# Shaping a minibinder against the Bacillaceae protein Hit

This site on Hit, a protein from Bacillaceae, poses a problem of mixed chemistry. Isoleucine, phenylalanine, valine and proline side chains lie among charged groups and the polar backbone of loops. Covering nonpolar surface is generally favorable, but a polar group that loses its water needs a new partner, and a binder has to manage both at once.

Target sequence: MNIMSTHDENCIFCKIIRGEIPGAKVFENEHVLAFLDISQVTKGHTLVIPKVHKKDIHELTPEIARNLFEVVPQIANAIKETYSPIGLNILNNNGEKAGQSVFHYHMHIIPRYGEGDGFGAVWKEHTSEYTPEKLQEIAGNISSRLS

Starting minibinder, 94 residues: GEEIIRRLAKSGVEVFGMSEEEAREFAERYMENLGEKFTEKMVNILESAETVGAKMELIYAMKVVLGLKSVEDKLSEEEREELQRYLEELMSLQ

The two are predicted to dock like this:
Amino acid sequence: MNIMSTHDENCIFCKIIRGEIPGAKVFENEHVLAFLDISQVTKGHTLVIPKVHKKDIHELTPEIARNLFEVVPQIANAIKETYSPIGLNILNNNGEKAGQSVFHYHMHIIPRYGEGDGFGAVWKEHTSEYTPEKLQEIAGNISSRLS
Amino acid sequence: GEEIIRRLAKSGVEVFGMSEEEAREFAERYMENLGEKFTEKMVNILESAETVGAKMELIYAMKVVLGLKSVEDKLSEEEREELQRYLEELMSLQ
């Protein structure tokens, strides 16, 4: 039986997990690997991934999600202590159209250093289009699908 | 050559969403670091992939390899051996 319960032969993150390609490892335990993103959008840009190959958030189980997020604060604190960023973004893209380019679930930790760092999120607010009644309807539609 | 660079840059723009400038630089650096024969092989594999998703993952993997190759002299002996085995595996693909 494979040491990992599931993997994909063609997945570059699975290759890094198995040591078939080098990675700049930051943290590793039985369930999770964290290593530097090669792009270094900002200094210390880190990926945190499950060792089990899951495509995106829709494939995660509660156990995998728990194991992943359990270590994220530790890694974020280590980055904060090392490089003194003024903030951090945690980002997970799910789906090609949301910017996912490797289909192995991964969380980005992106330290922020202020103006001119490598990261920016663009938001367009639509606040005036949503009355309290409309918000309650939207929330109800979503919540009705949850147990 | 120039044709291979243009083909790789085209995929960088169309599949991976790079700017034209970013895609050109990526393709030139790839050619410089991996050589023409290897680059053409990878472009052929990339162009023959059946889905946009497969092409995106291939481009990301190429970026990882470029990063490692660019700092090859700073890798440990074990890391260089791992990279070399992977490059040889890629060249053996039909």

All structures and binding effects described here were predicted by computer, so experiments might show something different. Each mutant was built on the current lead, the best design up to that point, and compared with it. Residues belong to the binder unless assigned to the target.

## F16→K, M56→L and G67→Y

The predicted consequence of F16→K, M56→L and G67→Y was strengthened binding. In helix 1, F16 had rested against target S101, whereas lysine formed a hydrogen bond with it, a plausible gain beside a polar residue. In helix 4, L56 kept methionine's contacts with target E96 and S101, and Y67 lay against target I38, which glycine had only grazed. No single mutation could be credited, and all three were carried forward.

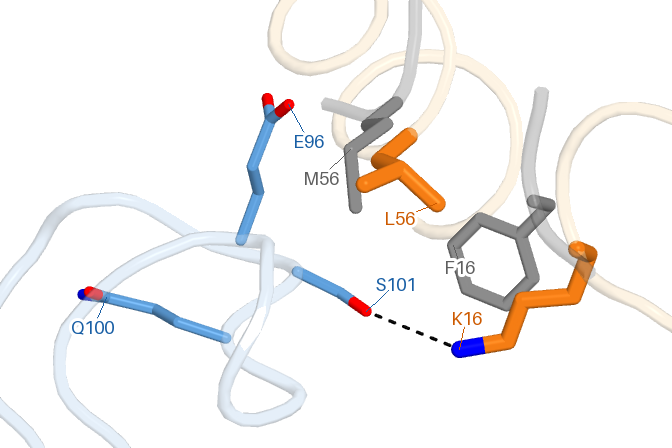
M56→L and F16→K near target E96, Q100 and S101, with old side chains in gray, new ones in orange and target residues in blue. Throughout, dashed lines are the polar contacts of just the one model drawn; the text follows the consensus of the predictions, so the two can differ.

## G53→E

With G53→E, recognition of the target was predicted to improve. Glycine at this helix 4 position had scarcely reached target E96 and F103, while glutamate settled against F103. Its methylene groups may have covered part of the ring, and glutamate also favors a helix more than glycine does. This mutant became the current lead.

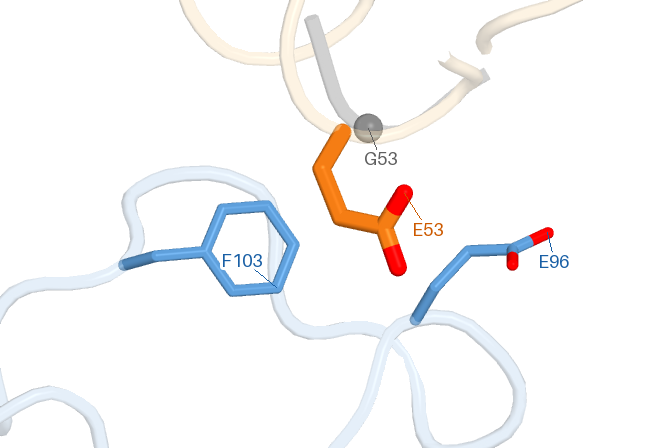
G53→E beside target E96 and F103.

## E53→K, V64→M and Y86→Q

For the mutant combining E53→K, V64→M and Y86→Q, binding was expected to be far weaker than the current lead's. In the lead, E53 met target F103, V64 in helix 4 met target I12 and I38, and Y86 in helix 5 met target K15 and I21. The mutant could not be placed reliably on the target, so its contacts were unknown. The charge reversal, the longer side chain at 64 or the lost ring could each have contributed, and none was kept.

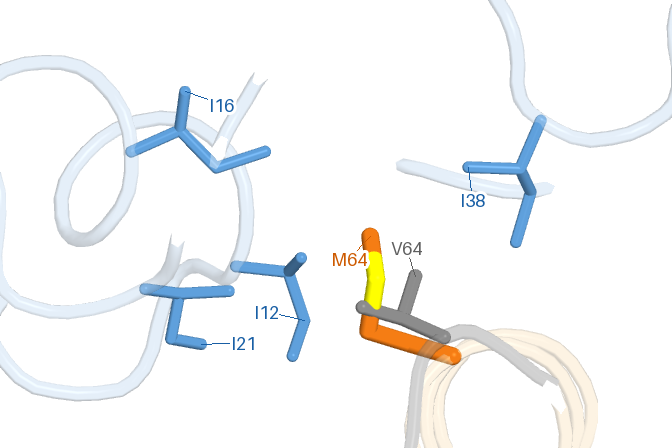
V64→M among target I12, I16, I21 and I38.

## E53→Y, L58→R and V64→L

The mutations E53→Y, L58→R and V64→L severely compromised predicted affinity. Y53 still touched target F103 and added target E96, while L64 added target I21 to valine's contacts. Position 58, also in helix 4, had no stable contact before or after. The contacts did not explain the loss, and the set was dropped: touching more of the target need not improve a design.

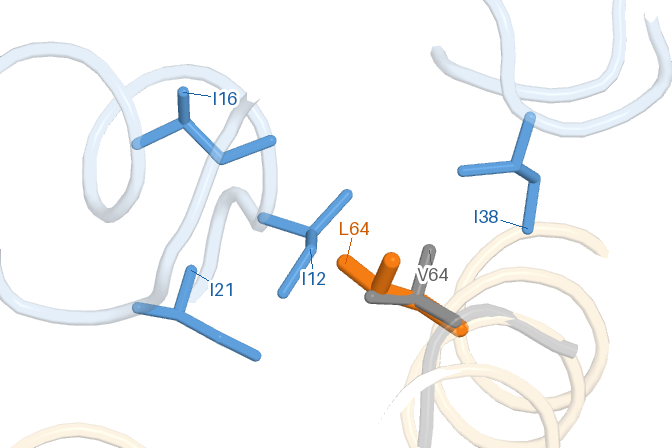
V64→L with target I12, I16, I21 and I38.

## E57→F, Y60→M and E82→L

The bottom line on E57→F, Y60→M and E82→L was much poorer predicted binding. In the lead's helix 4, E57 lay against target F103 and hydrogen-bonded to its backbone, and Y60 covered target I12, F13 and V102. E82 in helix 5 rested on target E20 and P22. No dependable bound structure emerged for the mutant, which was discarded. A phenylalanine side chain cannot make glutamate's hydrogen bond, and methionine lacks tyrosine's broad face, but the effects could not be separated.

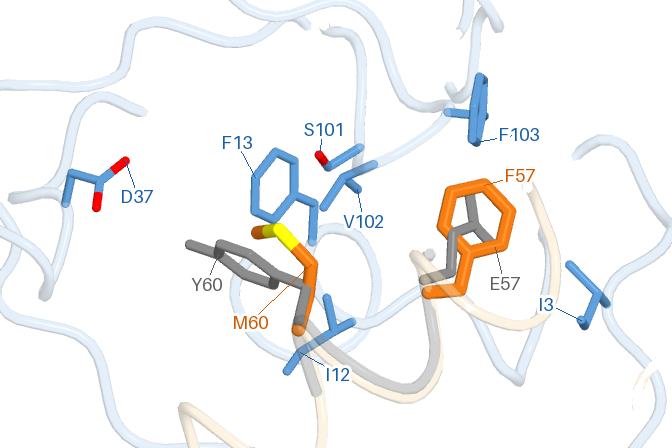
Y60→M and E57→F, with the mutant laid onto the earlier design's pose, near target I12, F13, V102 and F103.

## L56→N

L56→N resulted in weakened binding in the prediction. Leucine had fitted against target E96, S101 and F103, whereas asparagine only brushed E96 and S101. Although neighboring E57 picked up a contact with target V102, the polar amide apparently could not replace leucine's nonpolar surface. L56 stayed.

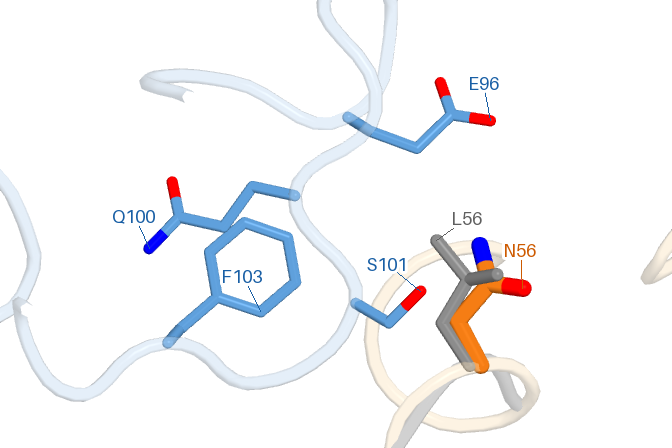
L56→N beside target E96, Q100, S101 and F103.

## E57→I

Once E57→I was made, modelled recognition of the target deteriorated sharply, and the binder had no convincing position on it. Isoleucine offers nonpolar surface but has no side-chain acceptor for the hydrogen bond to the backbone of target F103. As a lone mutation, it pointed to the value of that bond, although isoleucine's branched shape may also have suited the helix poorly. E57 was retained.

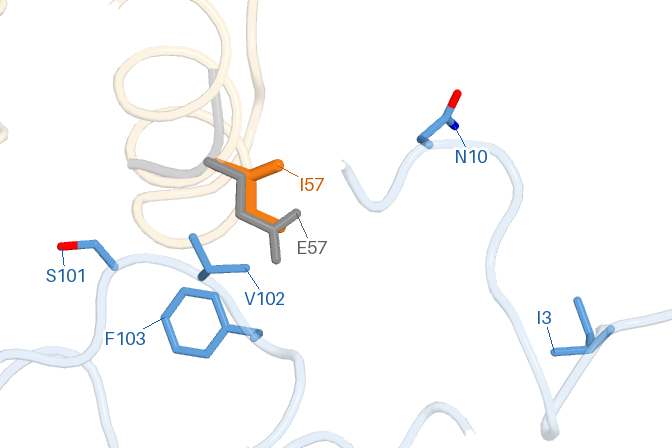
E57→I near target S101, V102 and F103.

## E53→W, L58→W and E82→H

The mutant carrying E53→W, L58→W and E82→H was expected to bind far more weakly than the current lead. W53 remained against target F103, and W58, like leucine, found no lasting partner on the target. H82 gave up glutamate's packing with target E20 and P22 and only skimmed target G19 and E20. That looser fit or the bulk of the tryptophans might have been responsible, and the lead was unchanged.

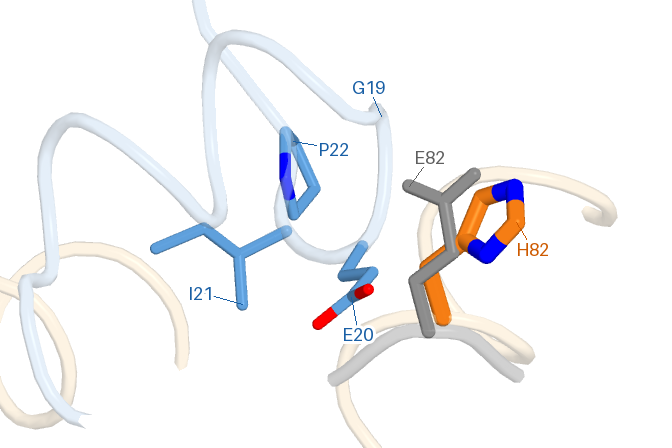
E82→H beside target G19, E20, I21 and P22.

## L56→N, L68→I and L83→F

Together, L56→N, L68→I and L83→F greatly reduced computed affinity. N56 kept only target S101 among leucine's partners. I68 in helix 4 still met target P22, and F83 in helix 5 brushed target E20 and I21, where leucine had made no regular contact. E57 gained a backbone-to-backbone hydrogen bond with target S101 and a contact with target V102, without rescuing the design. L56→N had been less damaging alone, so the other mutations probably added to the cost. All were set aside.

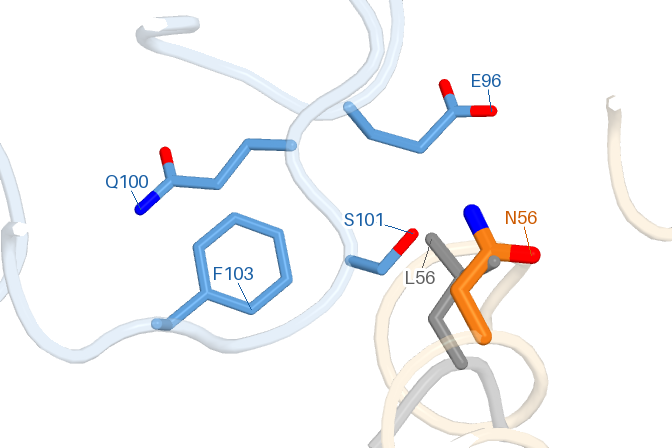
L56→N with target E96, Q100, S101 and F103.

## L68→G

For L68→G, the prediction came down to much poorer binding. Leucine had covered the ring of target P22, and with glycine no trustworthy complex was obtained. Removing the side chain probably cost a nonpolar contact, and glycine's flexibility may also have loosened helix 4. The lead kept L68.

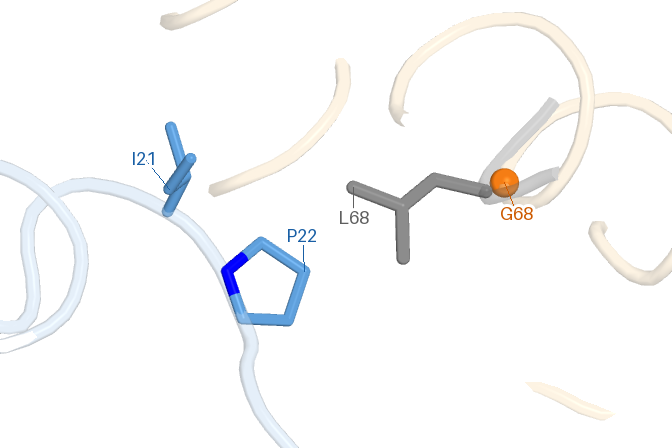
L68→G next to target I21 and P22.

## L58→F, L68→V and S76→D

The modelled consequence of L58→F, L68→V and S76→D was greatly weakened binding. V68 still reached target P22, while position 58 and loop position 76 stayed out of regular contact. Elsewhere, L56 lost target S101, V64 exchanged target I38 for target I21, and Y86 gained target I12. This suggested a shift in how the binder sat, though its cause was not isolated. The mutant was not carried forward.

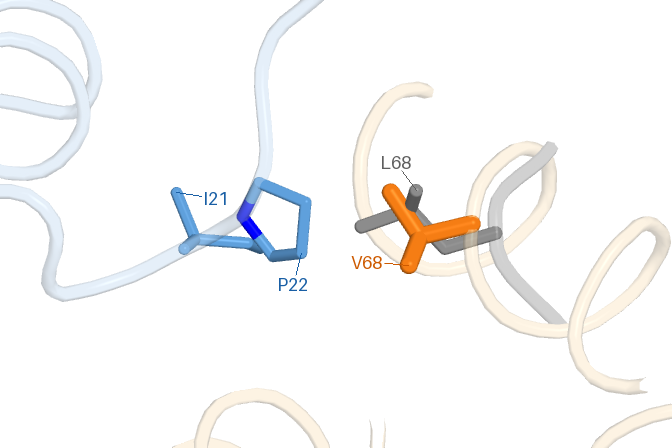
L68→V next to target I21 and P22.

## V64→R, E79→D and E82→M

With V64→R, E79→D and E82→M, recognition was predicted to continue essentially unaltered. R64 kept valine's contacts with target I12 and I38, added target I16 and I21, and hydrogen-bonded to the backbone of target P22. Arginine can lay its aliphatic stem along nonpolar groups while its tip finds a polar partner. In helix 5, D79 stayed on target P22, and M82 added target G19 to glutamate's contacts. Gains and costs may have cancelled, and the current lead stood.

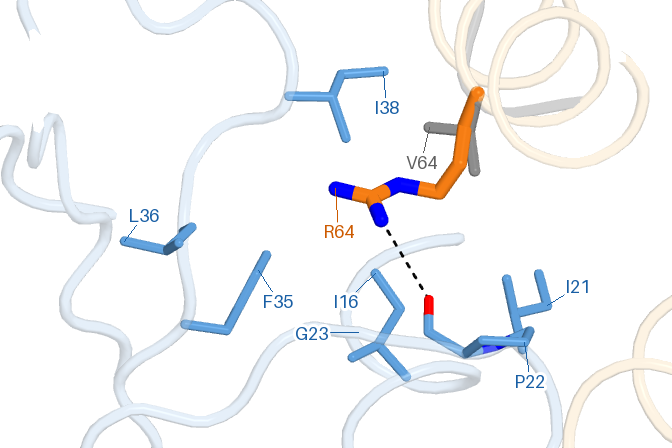
V64→R among target I16, I21, P22 and I38.

## I45→N

For the I45→N mutant, expected binding was about on par with the current lead's. Neither residue at this helix 3 position made a persistent contact with the target, which probably explained the tolerance. The mutation was not adopted.

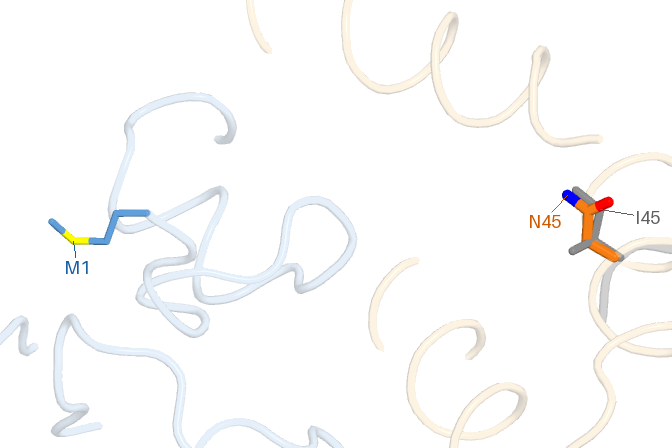
I45→N shown with target M1.

## E53→I, E57→W and L68→Y

The mutations E53→I, E57→W and L68→Y heavily compromised predicted affinity. They replaced the glutamates lying against target F103 and the leucine on target P22, and the resulting arrangement was too uncertain for contacts to be read. The outcome agreed with the earlier loss of E57, although either companion mutation could have contributed. None entered the lead.

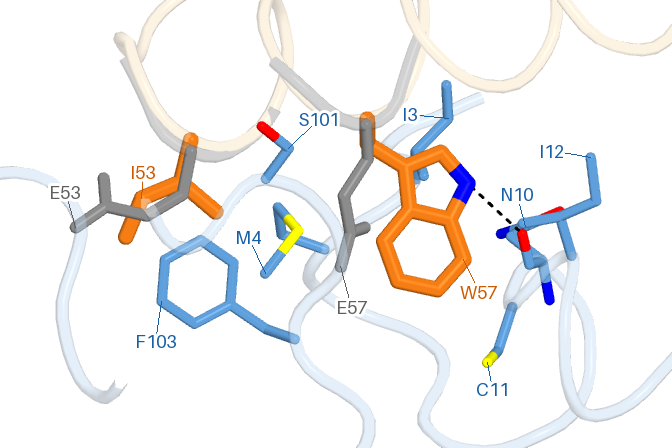
E57→W and E53→I near target I12, S101 and F103.

## E82→Q

The bottom line on E82→Q was improved binding in the prediction. Glutamine preserved the contacts with target E20 and P22 and added a hydrogen bond to the backbone of target G19. Its amide can donate a hydrogen bond, which a carboxylate cannot, and the swap removed a negative charge beside target E20. Both effects plausibly helped, even though E89 now lay near that same acidic residue. This mutant became the current lead.

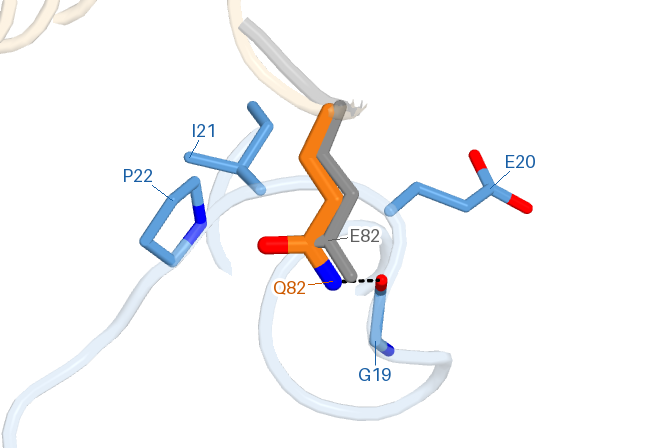
E82→Q beside target G19, E20, I21 and P22.

## Y86→V

The computed consequence of Y86→V was weakened binding. Tyrosine had spanned target K15 and I21, but valine reached only I21, and V64 lost its contact with target I12. E89 no longer sat close to target E20, yet any relief from repulsion seemed too small to offset the lost packing. Y86 was kept.

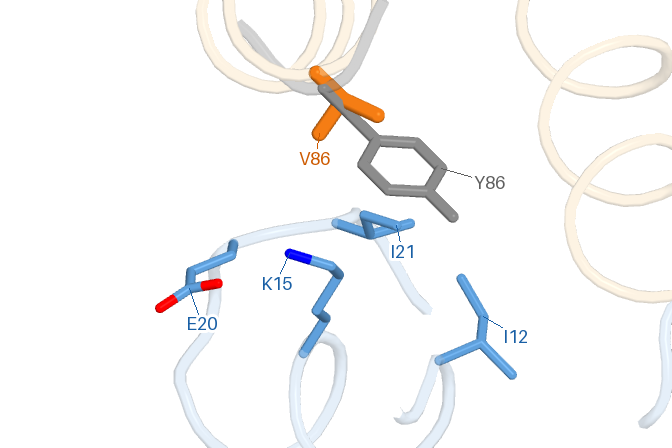
Y86→V with target I12, K15, E20 and I21.

## The design with F16→K, G53→E, M56→L, G67→Y and E82→Q

The best design of the series carried these five mutations and was predicted to bind far better than the start, with a confidently modelled interface.

Final sequence: GEEIIRRLAKSGVEVKGMSEEEAREFAERYMENLGEKFTEKMVNILESAETVEAKLELIYAMKVVLYLKSVEDKLSEEEREQLQRYLEELMSLQ

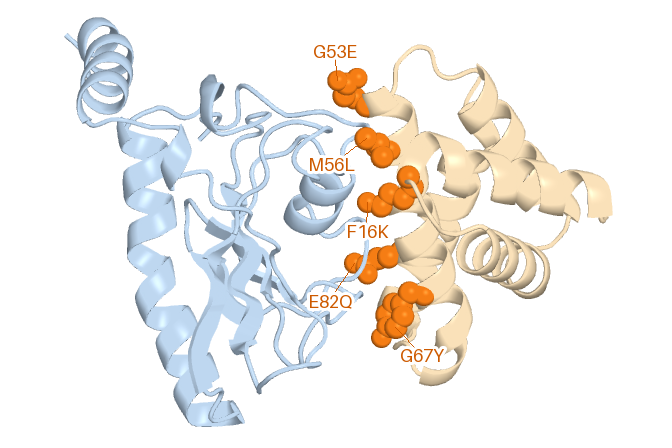
The whole final complex, with the target in pale blue, the binder in pale orange and side chains that differ from the start as orange spheres.

## What this target wants from a binder

The predictions favored an interface carried mainly by helix 4. Around target F103, they favored glutamate at 57 to bond with the backbone, leucine at 56 for nonpolar packing, and glutamate over glycine at 53, despite the like charge of nearby target E96. Further along, Y60 covered target I12, F13 and V102, V64 and Y67 met target I38, and L68 covered target P22. Positions 60, 64 and 67 were never changed alone, so their preferences were less certain, and arginine at 64 was tolerated in one combination.

In helix 5, the predictions favored a neutral hydrogen-bond donor at 82 and a large side chain such as tyrosine at 86, reaching both target K15 and I21. E79 against target P22, a salt bridge from E89 to target K15, and a hydrogen bond from K16 in helix 1 to target S101 completed the modelled interface.

The clearest changes to avoid were a nonpolar replacement for E57 and removal of the L68 side chain, followed by a small polar residue at 56 or a short one at 86. Every combination that altered L58 also fared badly, though its own role remained unresolved. Overall, the predictions favored keeping nonpolar patches covered while giving the target's loop backbone suitable hydrogen-bond partners.